Engineer: The target is nitrite reductase (NO-forming) from Bacteroidota, possibly a single domain of it.

Target sequence: MKQPLITSFCFLAMFSCQPKAEKESIANGKEVYITNCISCHQPDGQGIEGIYPSLLKSDDITRSQTERTVTLIQFGSGFEGGMKPIMLTDKEITDVINYIQNTWQNKAPFLTKTELKQF

Starting minibinder: MEEEELIIRAIAEAFKNGRYLFIYRFLYELKALARKREDREFARRIGRRLLREIDRGNFDIPEFDRIDIKAFIEEIIRIAQ

Modelled complex:
Amino acid sequence: MKQPLITSFCFLAMFSCQPKAEKESIANGKEVYITNCISCHQPDGQGIEGIYPSLLKSDDITRSQTERTVTLIQFGSGFEGGMKPIMLTDKEITDVINYIQNTWQNKAPFLTKTELKQF
Amino acid sequence: MEEEELIIRAIAEAFKNGRYLFIYRFLYELKALARKREDREFARRIGRRLLREIDRGNFDIPEFDRIDIKAFIEEIIRIAQ
Repeated sequence: MKQPLITSFCFLAMFSCQPKAEKESIANGKEVYITNCISCHQPDGQGIEGIYPSLLKSDDITRSQTERTVTLIQFGSGFEGGMKPIMLTDKEITDVINYIQNTWQNKAPFLTKTELKQF
Repeated sequence: MEEEELIIRAIAEAFKNGRYLFIYRFLYELKALARKREDREFARRIGRRLLREIDRGNFDIPEFDRIDIKAFIEEIIRIAQ
């Protein structure tokens, strides 16, 4: 009797509080990051001092900051020597944002493709 | 002058509300005007005015975003020479 209760408790404790869709988005976003972002921003997101900016934020990431990141991916920085636009689908943008904004020390609300289209 | 003031108010409101897609689309349109002989003076005038408003602290822009946005506007002004 005690062994079944302990086993059931371990099963419940192993369940993630994070929905399956969010975990899939973050995992897909990592692949997009490796393909499109890692050469500049590095595996740890810290970039290269004086050359490529860090993606790490010490505070919670706001909706406006997320919109700016989406804008930089879609359009680039707009000046010579800045970030260039990256040709990604809406799904790829959504997924890479969720990876970047919830990896390392970063924390942000999960972005949906529907919310991306409302920007 | 009326047109310029309307543009500045629209941009100020966009910054206040975090409408970065609108801001960047506007800057790209201004950049396109900077490349056209007949539109250069207008693009340069608007670009210089935007820099002045940024430097006066009249737009609600976080520090890091301000650096990149100023660099974009400076590029527009350079092209409009």

Analyst: All structures and binding outcomes here are computed predictions, and none has been measured.

Engineer: The first step changes the binder from Y to Q at position 24 and K to N at position 31. Y24 rests against target T71 and L72, and K31 hydrogen-bonds to the target's G78 backbone. Does this undermine what the starting design does well?

Analyst: Yes, predicted binding is far weaker, with no reliable bound arrangement. Q lacks the ring and N has less reach than K, so either loss could be responsible.

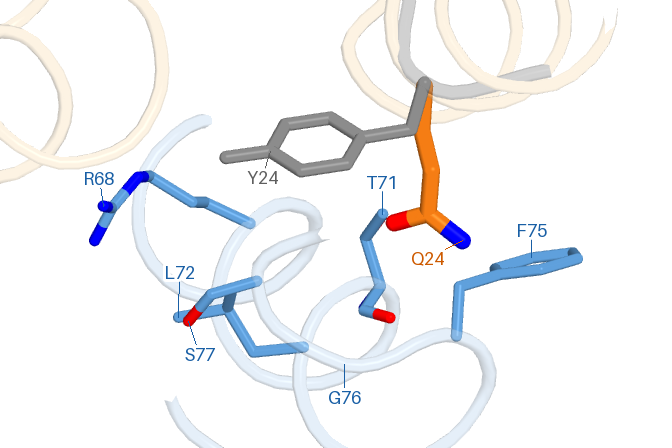
Y to Q at position 24, overlaid on the earlier pose near target T71 and L72, with the old side chain gray, the new one orange and target residues blue. Only one of the repeated predictions is pictured each time, with dashes for its possible hydrogen bonds; the text goes by what most predictions agree on, which may be fewer bonds.

Engineer: Next come Y to F at position 28 and F to A at position 72. Binder Y28 lies against target F75 and G78 and hydrogen-bonds to their backbones, while binder F72 covers target S77 and G78. Is binding lower or higher?

Analyst: Much lower in the prediction, and the binder's placement is uncertain. Removing a hydroxyl and a ring probably loosens its hold on this target loop.

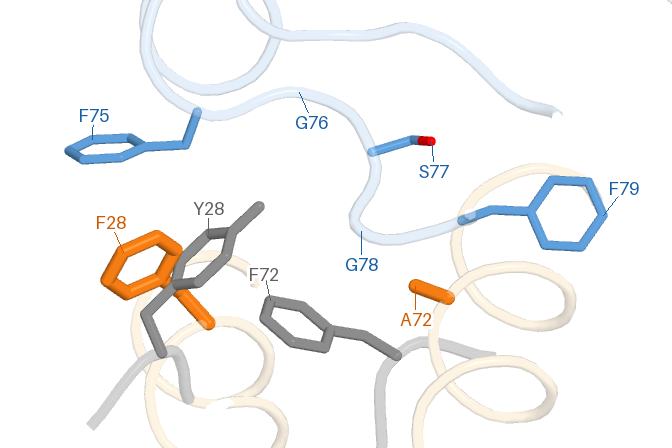
Y to F at position 28 and F to A at position 72, beside target F75, S77 and G78.

Engineer: Take R to G at position 19 and E to K at position 75. Binder R19 grazes target E67, and binder E75 touches target F79 near the like-charged E80. Is this an improvement?

Analyst: No, it is a large predicted setback, without a dependable pose. K should ease the repulsion, but glycine may make the binder's loop too flexible. Their effects cannot be separated.

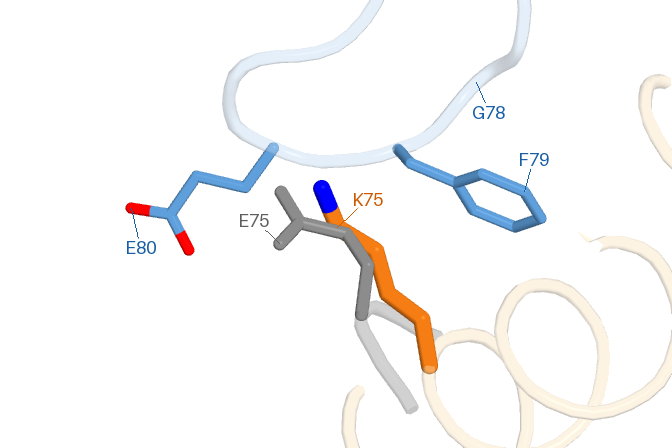
E to K at position 75, near target F79 and E80.

Engineer: What consequence do E to Y at position 3 and Y to E at position 28 have? Binder E3 has no lasting target contact, while Y28 grips target F75 and G78.

Analyst: Modelled binding becomes much weaker, and no convincing complex forms. The likelier cause is position 28, where glutamate lacks a ring and normally cannot donate a side-chain hydrogen bond.

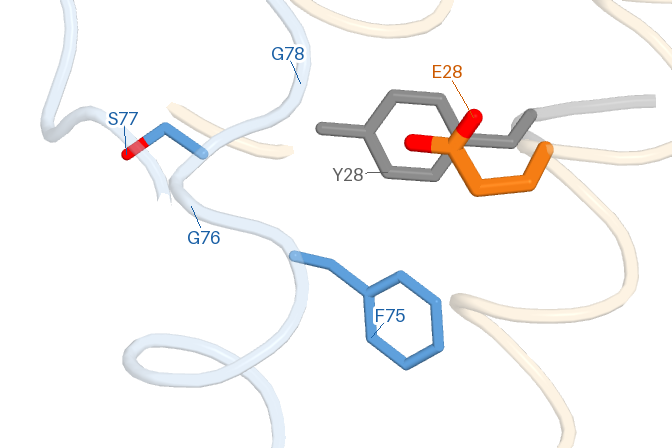
Y to E at position 28, beside target F75 through G78.

Engineer: Now F to L at position 22 and F to Y at position 64. Binder F22 makes no regular contact, and F64 leans on target P53 and R68. Does this undermine the design?

Analyst: No, it builds on it. Predicted binding improves, and both replacements carry forward. Binder Y64 hydrogen-bonds to target Q65, and binder L21 gains a backbone hydrogen bond with target E67, though binder Y20 leaves target S64. The added hydroxyl plausibly suits this polar patch, but L22 may contribute too.

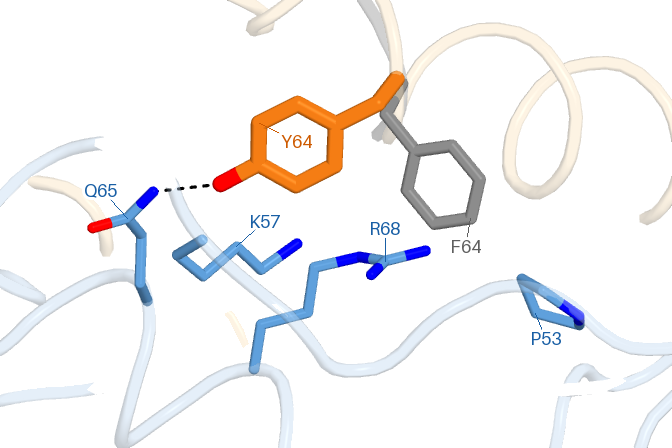
F to Y at position 64, among target P53, Q65 and R68.

Engineer: Is binding lower or higher after Y to F at position 28 and K to R at position 31? Both old residues hydrogen-bond to the target's G78 backbone, and Y28 also holds target F75.

Analyst: It is predicted to be far lower than for the best design so far, with no settled pose. Ring and charge both survive, which suggests that the hydroxyl, the lysine's shape or both matter.

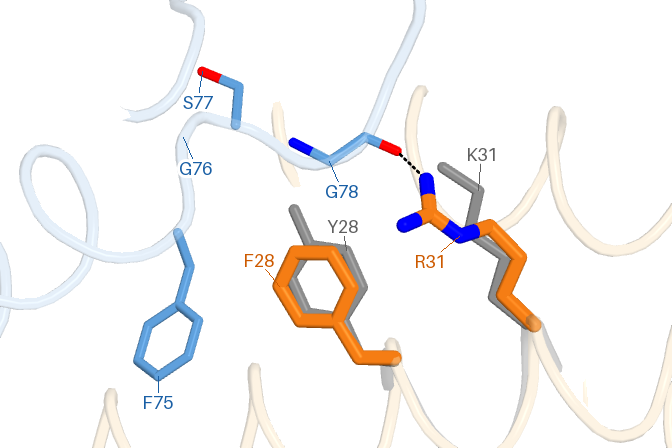
Y to F at position 28 and K to R at position 31, near target F75 and G78.

Engineer: Consider R to K at position 19 and D to V at position 68. Binder R19 now forms a salt bridge with target E67. Binder D68 forms one with target R68 and touches target F79. Is this variant an improvement?

Analyst: No, it is computed to be far worse and cannot be placed reliably. K keeps its position positive, whereas valine cannot pair with arginine, making position 68 the stronger suspect.

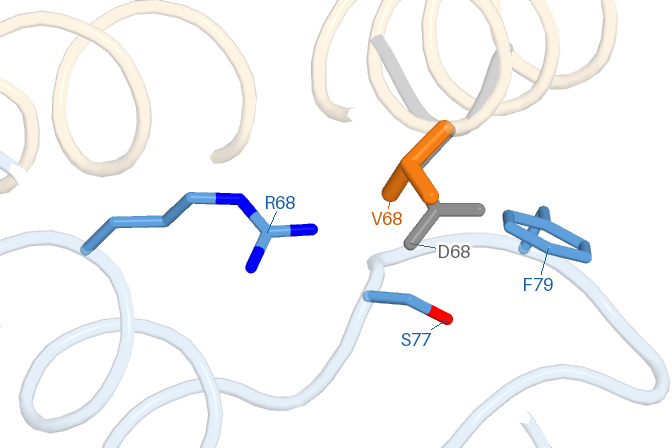
D to V at position 68, near target R68 and F79.

Engineer: What follows from R to D at position 19 and K to Q at position 31? The old residues pair with target E67 and the target's G78 backbone, respectively.

Analyst: Expected binding becomes much weaker, with no clear docking arrangement. Aspartate may repel target E67, and glutamine may be a poor substitute for lysine's long, charged donor.

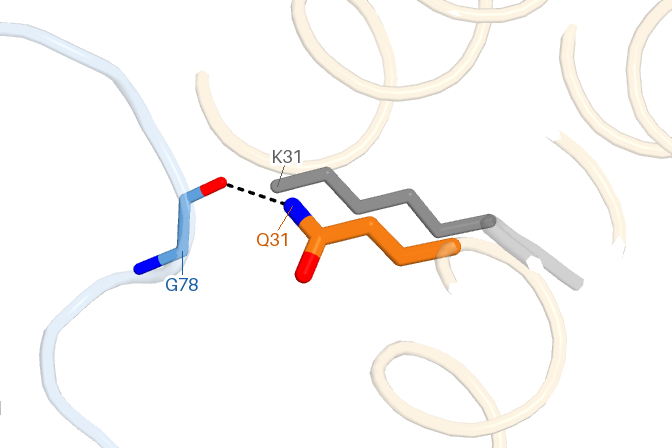
K to Q at position 31, beside target G78.

Engineer: This step makes G to S at position 18 and F to Y at position 72. Binder G18 brushes target S64 and E67, and F72 sits against target G78. Does it undermine the best design so far?

Analyst: Yes, severely, and the prediction offers no trustworthy pose. A hydroxyl at position 72 may fit poorly against the target loop, or serine may disturb the binder's own loop.

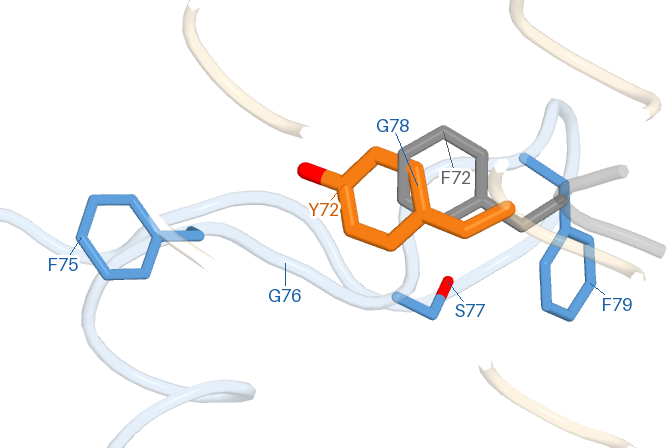
F to Y at position 72, near target S77, G78 and F79.

Engineer: Is binding lower or higher after E to D at position 3 and R to K at position 56? Neither binder residue consistently touches the target.

Analyst: Neither; predicted binding is essentially the same. The new residues also stay off the interface and keep their charges, which probably explains it. They are not carried forward.

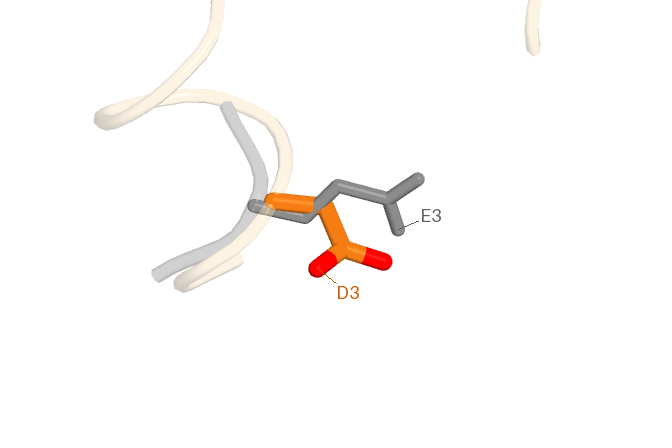
E to D at position 3, with no target residue close enough to show.

Engineer: Next are L to M at position 21 and A to L at position 71. Binder L21 nestles among target E67, T71, F75 and F119, with a backbone hydrogen bond to E67. Binder A71 touches target F79. Is this an improvement?

Analyst: Yes, a large predicted improvement, and both are kept. Binder M21 retains those contacts and adds a backbone hydrogen bond with target T71. Binder L71 meets target F79, and binder Y20 regains target S64. Flexible methionine may fit its niche better, while leucine may cover more of the F79 ring. Neither can take sole credit.

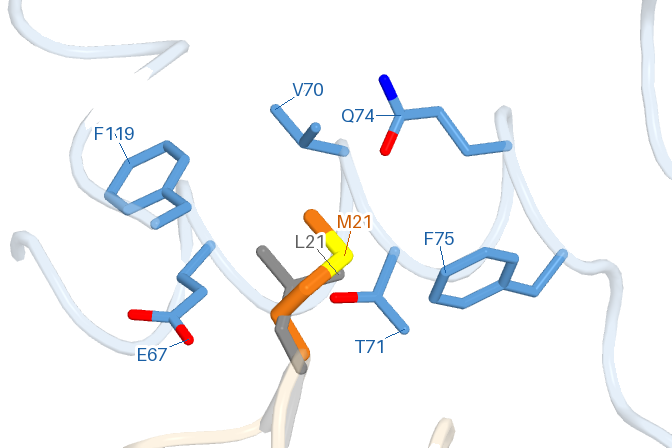
L to M at position 21, among target E67, T71, F75 and F119.

Engineer: What consequence do G to L at position 18 and F to M at position 26 have? Binder G18 only skims target S64 and E67, and F26 has no stable target contact.

Analyst: Modelled binding becomes stronger, so both join the best design so far. L18 settles against target S64, while binder E75 stops touching target E80. Extra packing and less contact between acids could help, as could an indirect effect of M26, which stays off the interface.

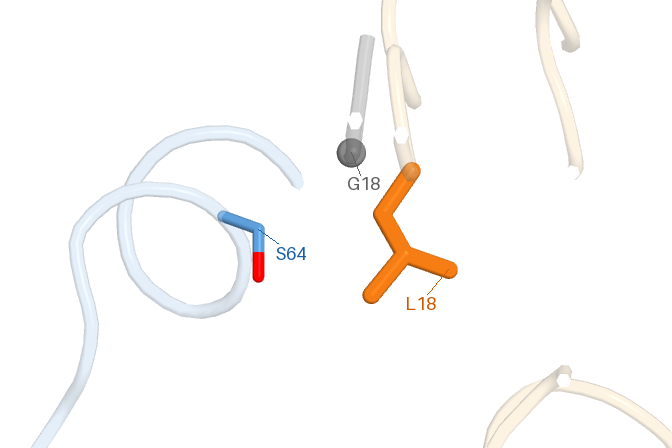
G to L at position 18, beside target S64.

Engineer: Do I to L at position 46 and F to L at position 72 undermine that design? Binder I46 is outside the interface, and F72 rests on target G78.

Analyst: Yes, predicted binding is weaker. Binder L72 still reaches target G78, but binder Y28 loses a hydrogen bond it had acquired with the target's G76 backbone. A flat ring may support this loop better than a branched chain, though position 46 could also matter.

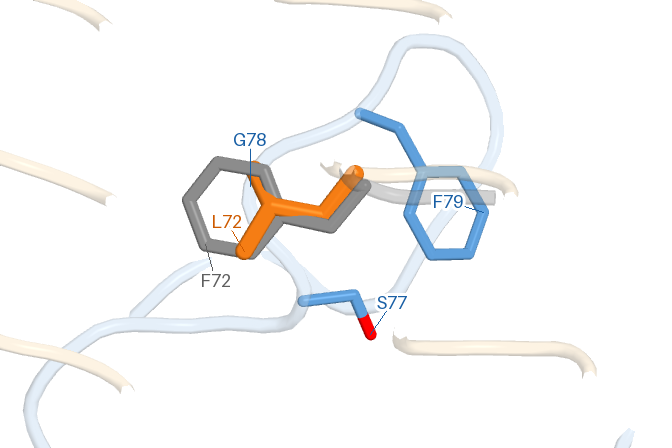
F to L at position 72, near target S77, G78 and F79.

Engineer: Is binding lower or higher after R to Y at position 19 and D to I at position 68? Binder R19 now only brushes target E67, while D68 pairs with target R68 and touches target F79.

Analyst: Far lower, as modelled. Y19 still brushes E67 and I68 still touches F79, but the salt bridge is gone. Binder L18 loses target S64, and Y28 its bond to target G76. New packing by binder Y24 on target F75 and binder Y64 on target P53 apparently cannot compensate.

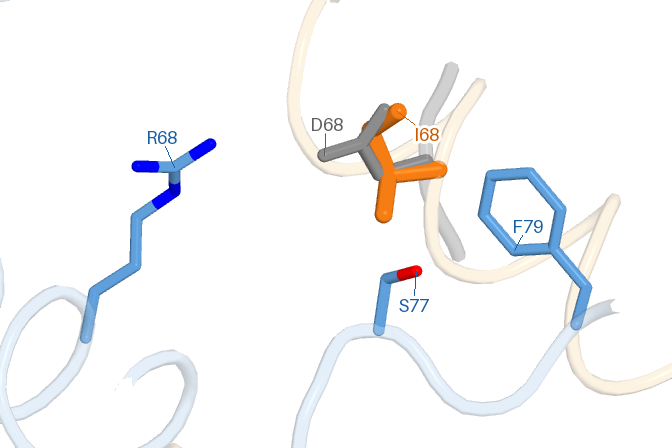
D to I at position 68, near target R68 and F79.

Engineer: Take L to Y at position 18 and R to G at position 19. The old residues lean on target S64 and graze target E67, respectively. Is this an improvement?

Analyst: No, it is a large step backward in predicted binding. Y18 finds no lasting contact, and G19 only grazes E67. The backbone hydrogen bonds linking binder M21 to target T71 and binder Y28 to target G76 disappear, suggesting that this binder loop helps position the following helix.

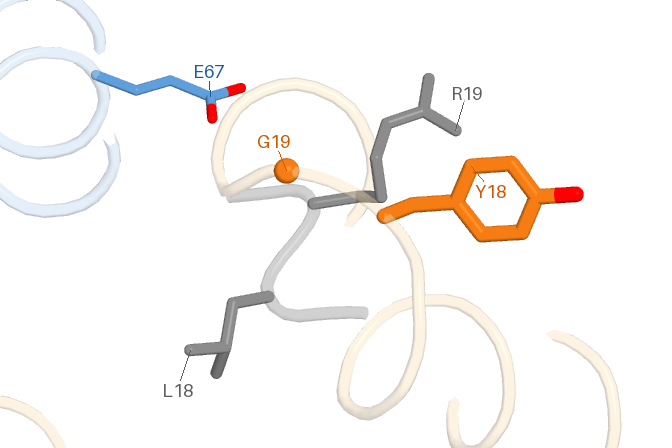
L to Y at position 18 and R to G at position 19 near target E67, with the old binder overlaid on the new pose.

Engineer: What follows from Y to L at position 24 and Y to M at position 28? Binder Y24 covers target T71, L72 and S77, and Y28 hydrogen-bonds to the backbone of target F75, G76 and G78.

Analyst: Computed binding becomes far weaker, leaving the pose unresolved. Both replacements are hydrophobic, so that property alone seems insufficient at one or both sites.

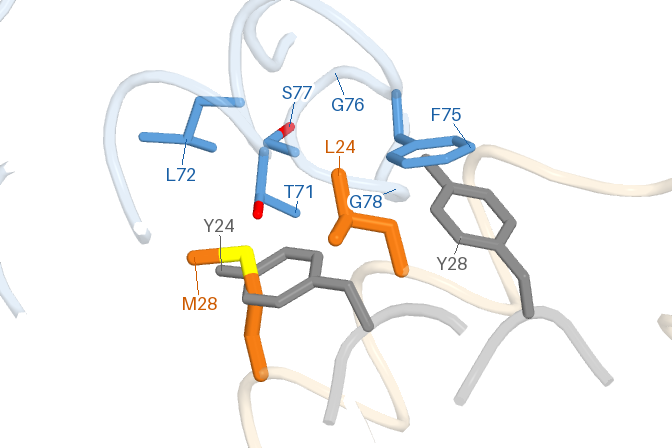
Y to L at position 24 and Y to M at position 28, near target T71, L72, F75 and G78.

Engineer: Do R to P at position 25 and L to R at position 71 undermine the best design so far? Binder R25 lightly touches target F75, and L71 lies against target F79.

Analyst: Yes, predicted binding drops despite added contacts. P25 meets F75, R71 keeps F79, binder Y20 reaches target T71, and binder E75 touches target E80 and bonds to its backbone. However, Y28 loses its bond to target G76. Proline may strain the binder's helix, or arginine may suit F79 less well than leucine.

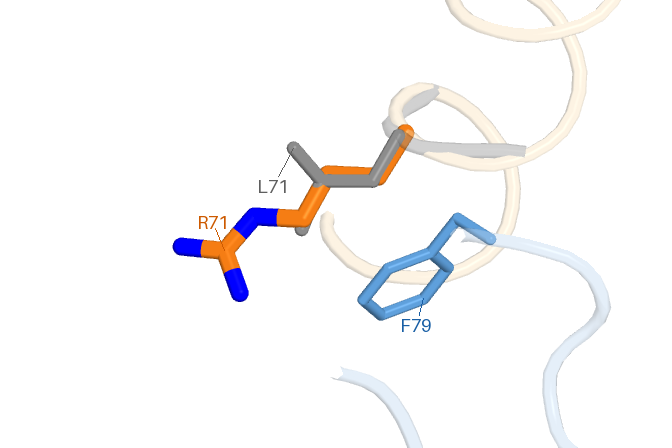
L to R at position 71, beside target F79.

Engineer: What consequence do L to F at position 22 and D to H at position 65 have? Binder L22 skims target E67, and D65 forms a salt bridge with target R68.

Analyst: Expected binding becomes much weaker. F22 has no regular contact, and H65 touches and hydrogen-bonds to R68 without a salt bridge. Binder Y28 again loses its bond to target G76. The missing negative charge is a likely cause, although restoring F22 may also cost something.

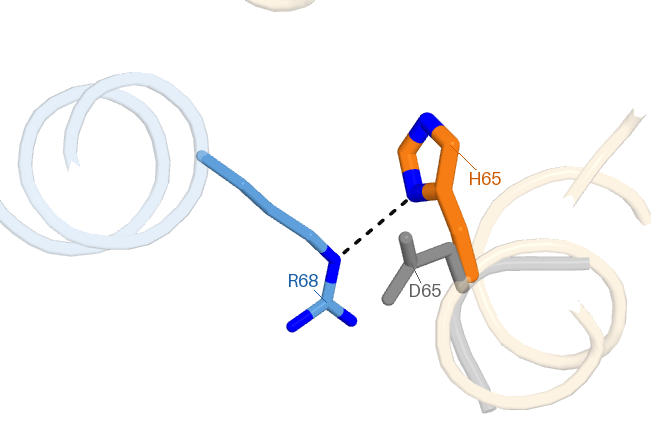
D to H at position 65, beside target R68.

Engineer: Which design is best overall?

Analyst: The one from step twelve, carrying L18, M21, L22, M26, Y64 and L71. It is predicted to bind far better than the start, with a confidently modelled interface.

Final sequence: MEEEELIIRAIAEAFKNLRYMLIYRMLYELKALARKREDREFARRIGRRLLREIDRGNFDIPEYDRIDIKLFIEEIIRIAQ

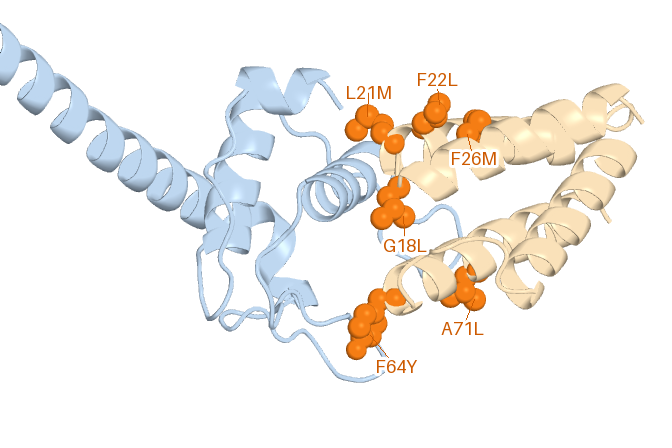
The final complex, with the target pale blue, the binder pale orange and side chains that differ from the start as orange spheres.

Engineer: What does this target want from a binder?

Analyst: Replacements come in pairs, so individual preferences are inferences. Along the target's helical surface, the predictions favor binder L18 against S64, Y20 against S64, E67 and R68, flexible M21 among E67, V70, F75 and F119, and aromatic Y24 over T71 and L72.

At the target loop around G78, they favor hydrogen-bond donors, binder Y28 and K31, beside the plain ring of F72. Target R68 suits two acidic partners, binder D65 and D68, and target F79 suits a hydrophobic neighbor such as binder L71. Binder Y64 accompanies a gain but is not among the final interface's main contacts.

The predictions argue against removing those acids or donors, replacing the rings at binder positions 24, 28 and 72, or putting proline in the contacting helix. Binder R19 is also best retained, since every variant replacing it fares far worse.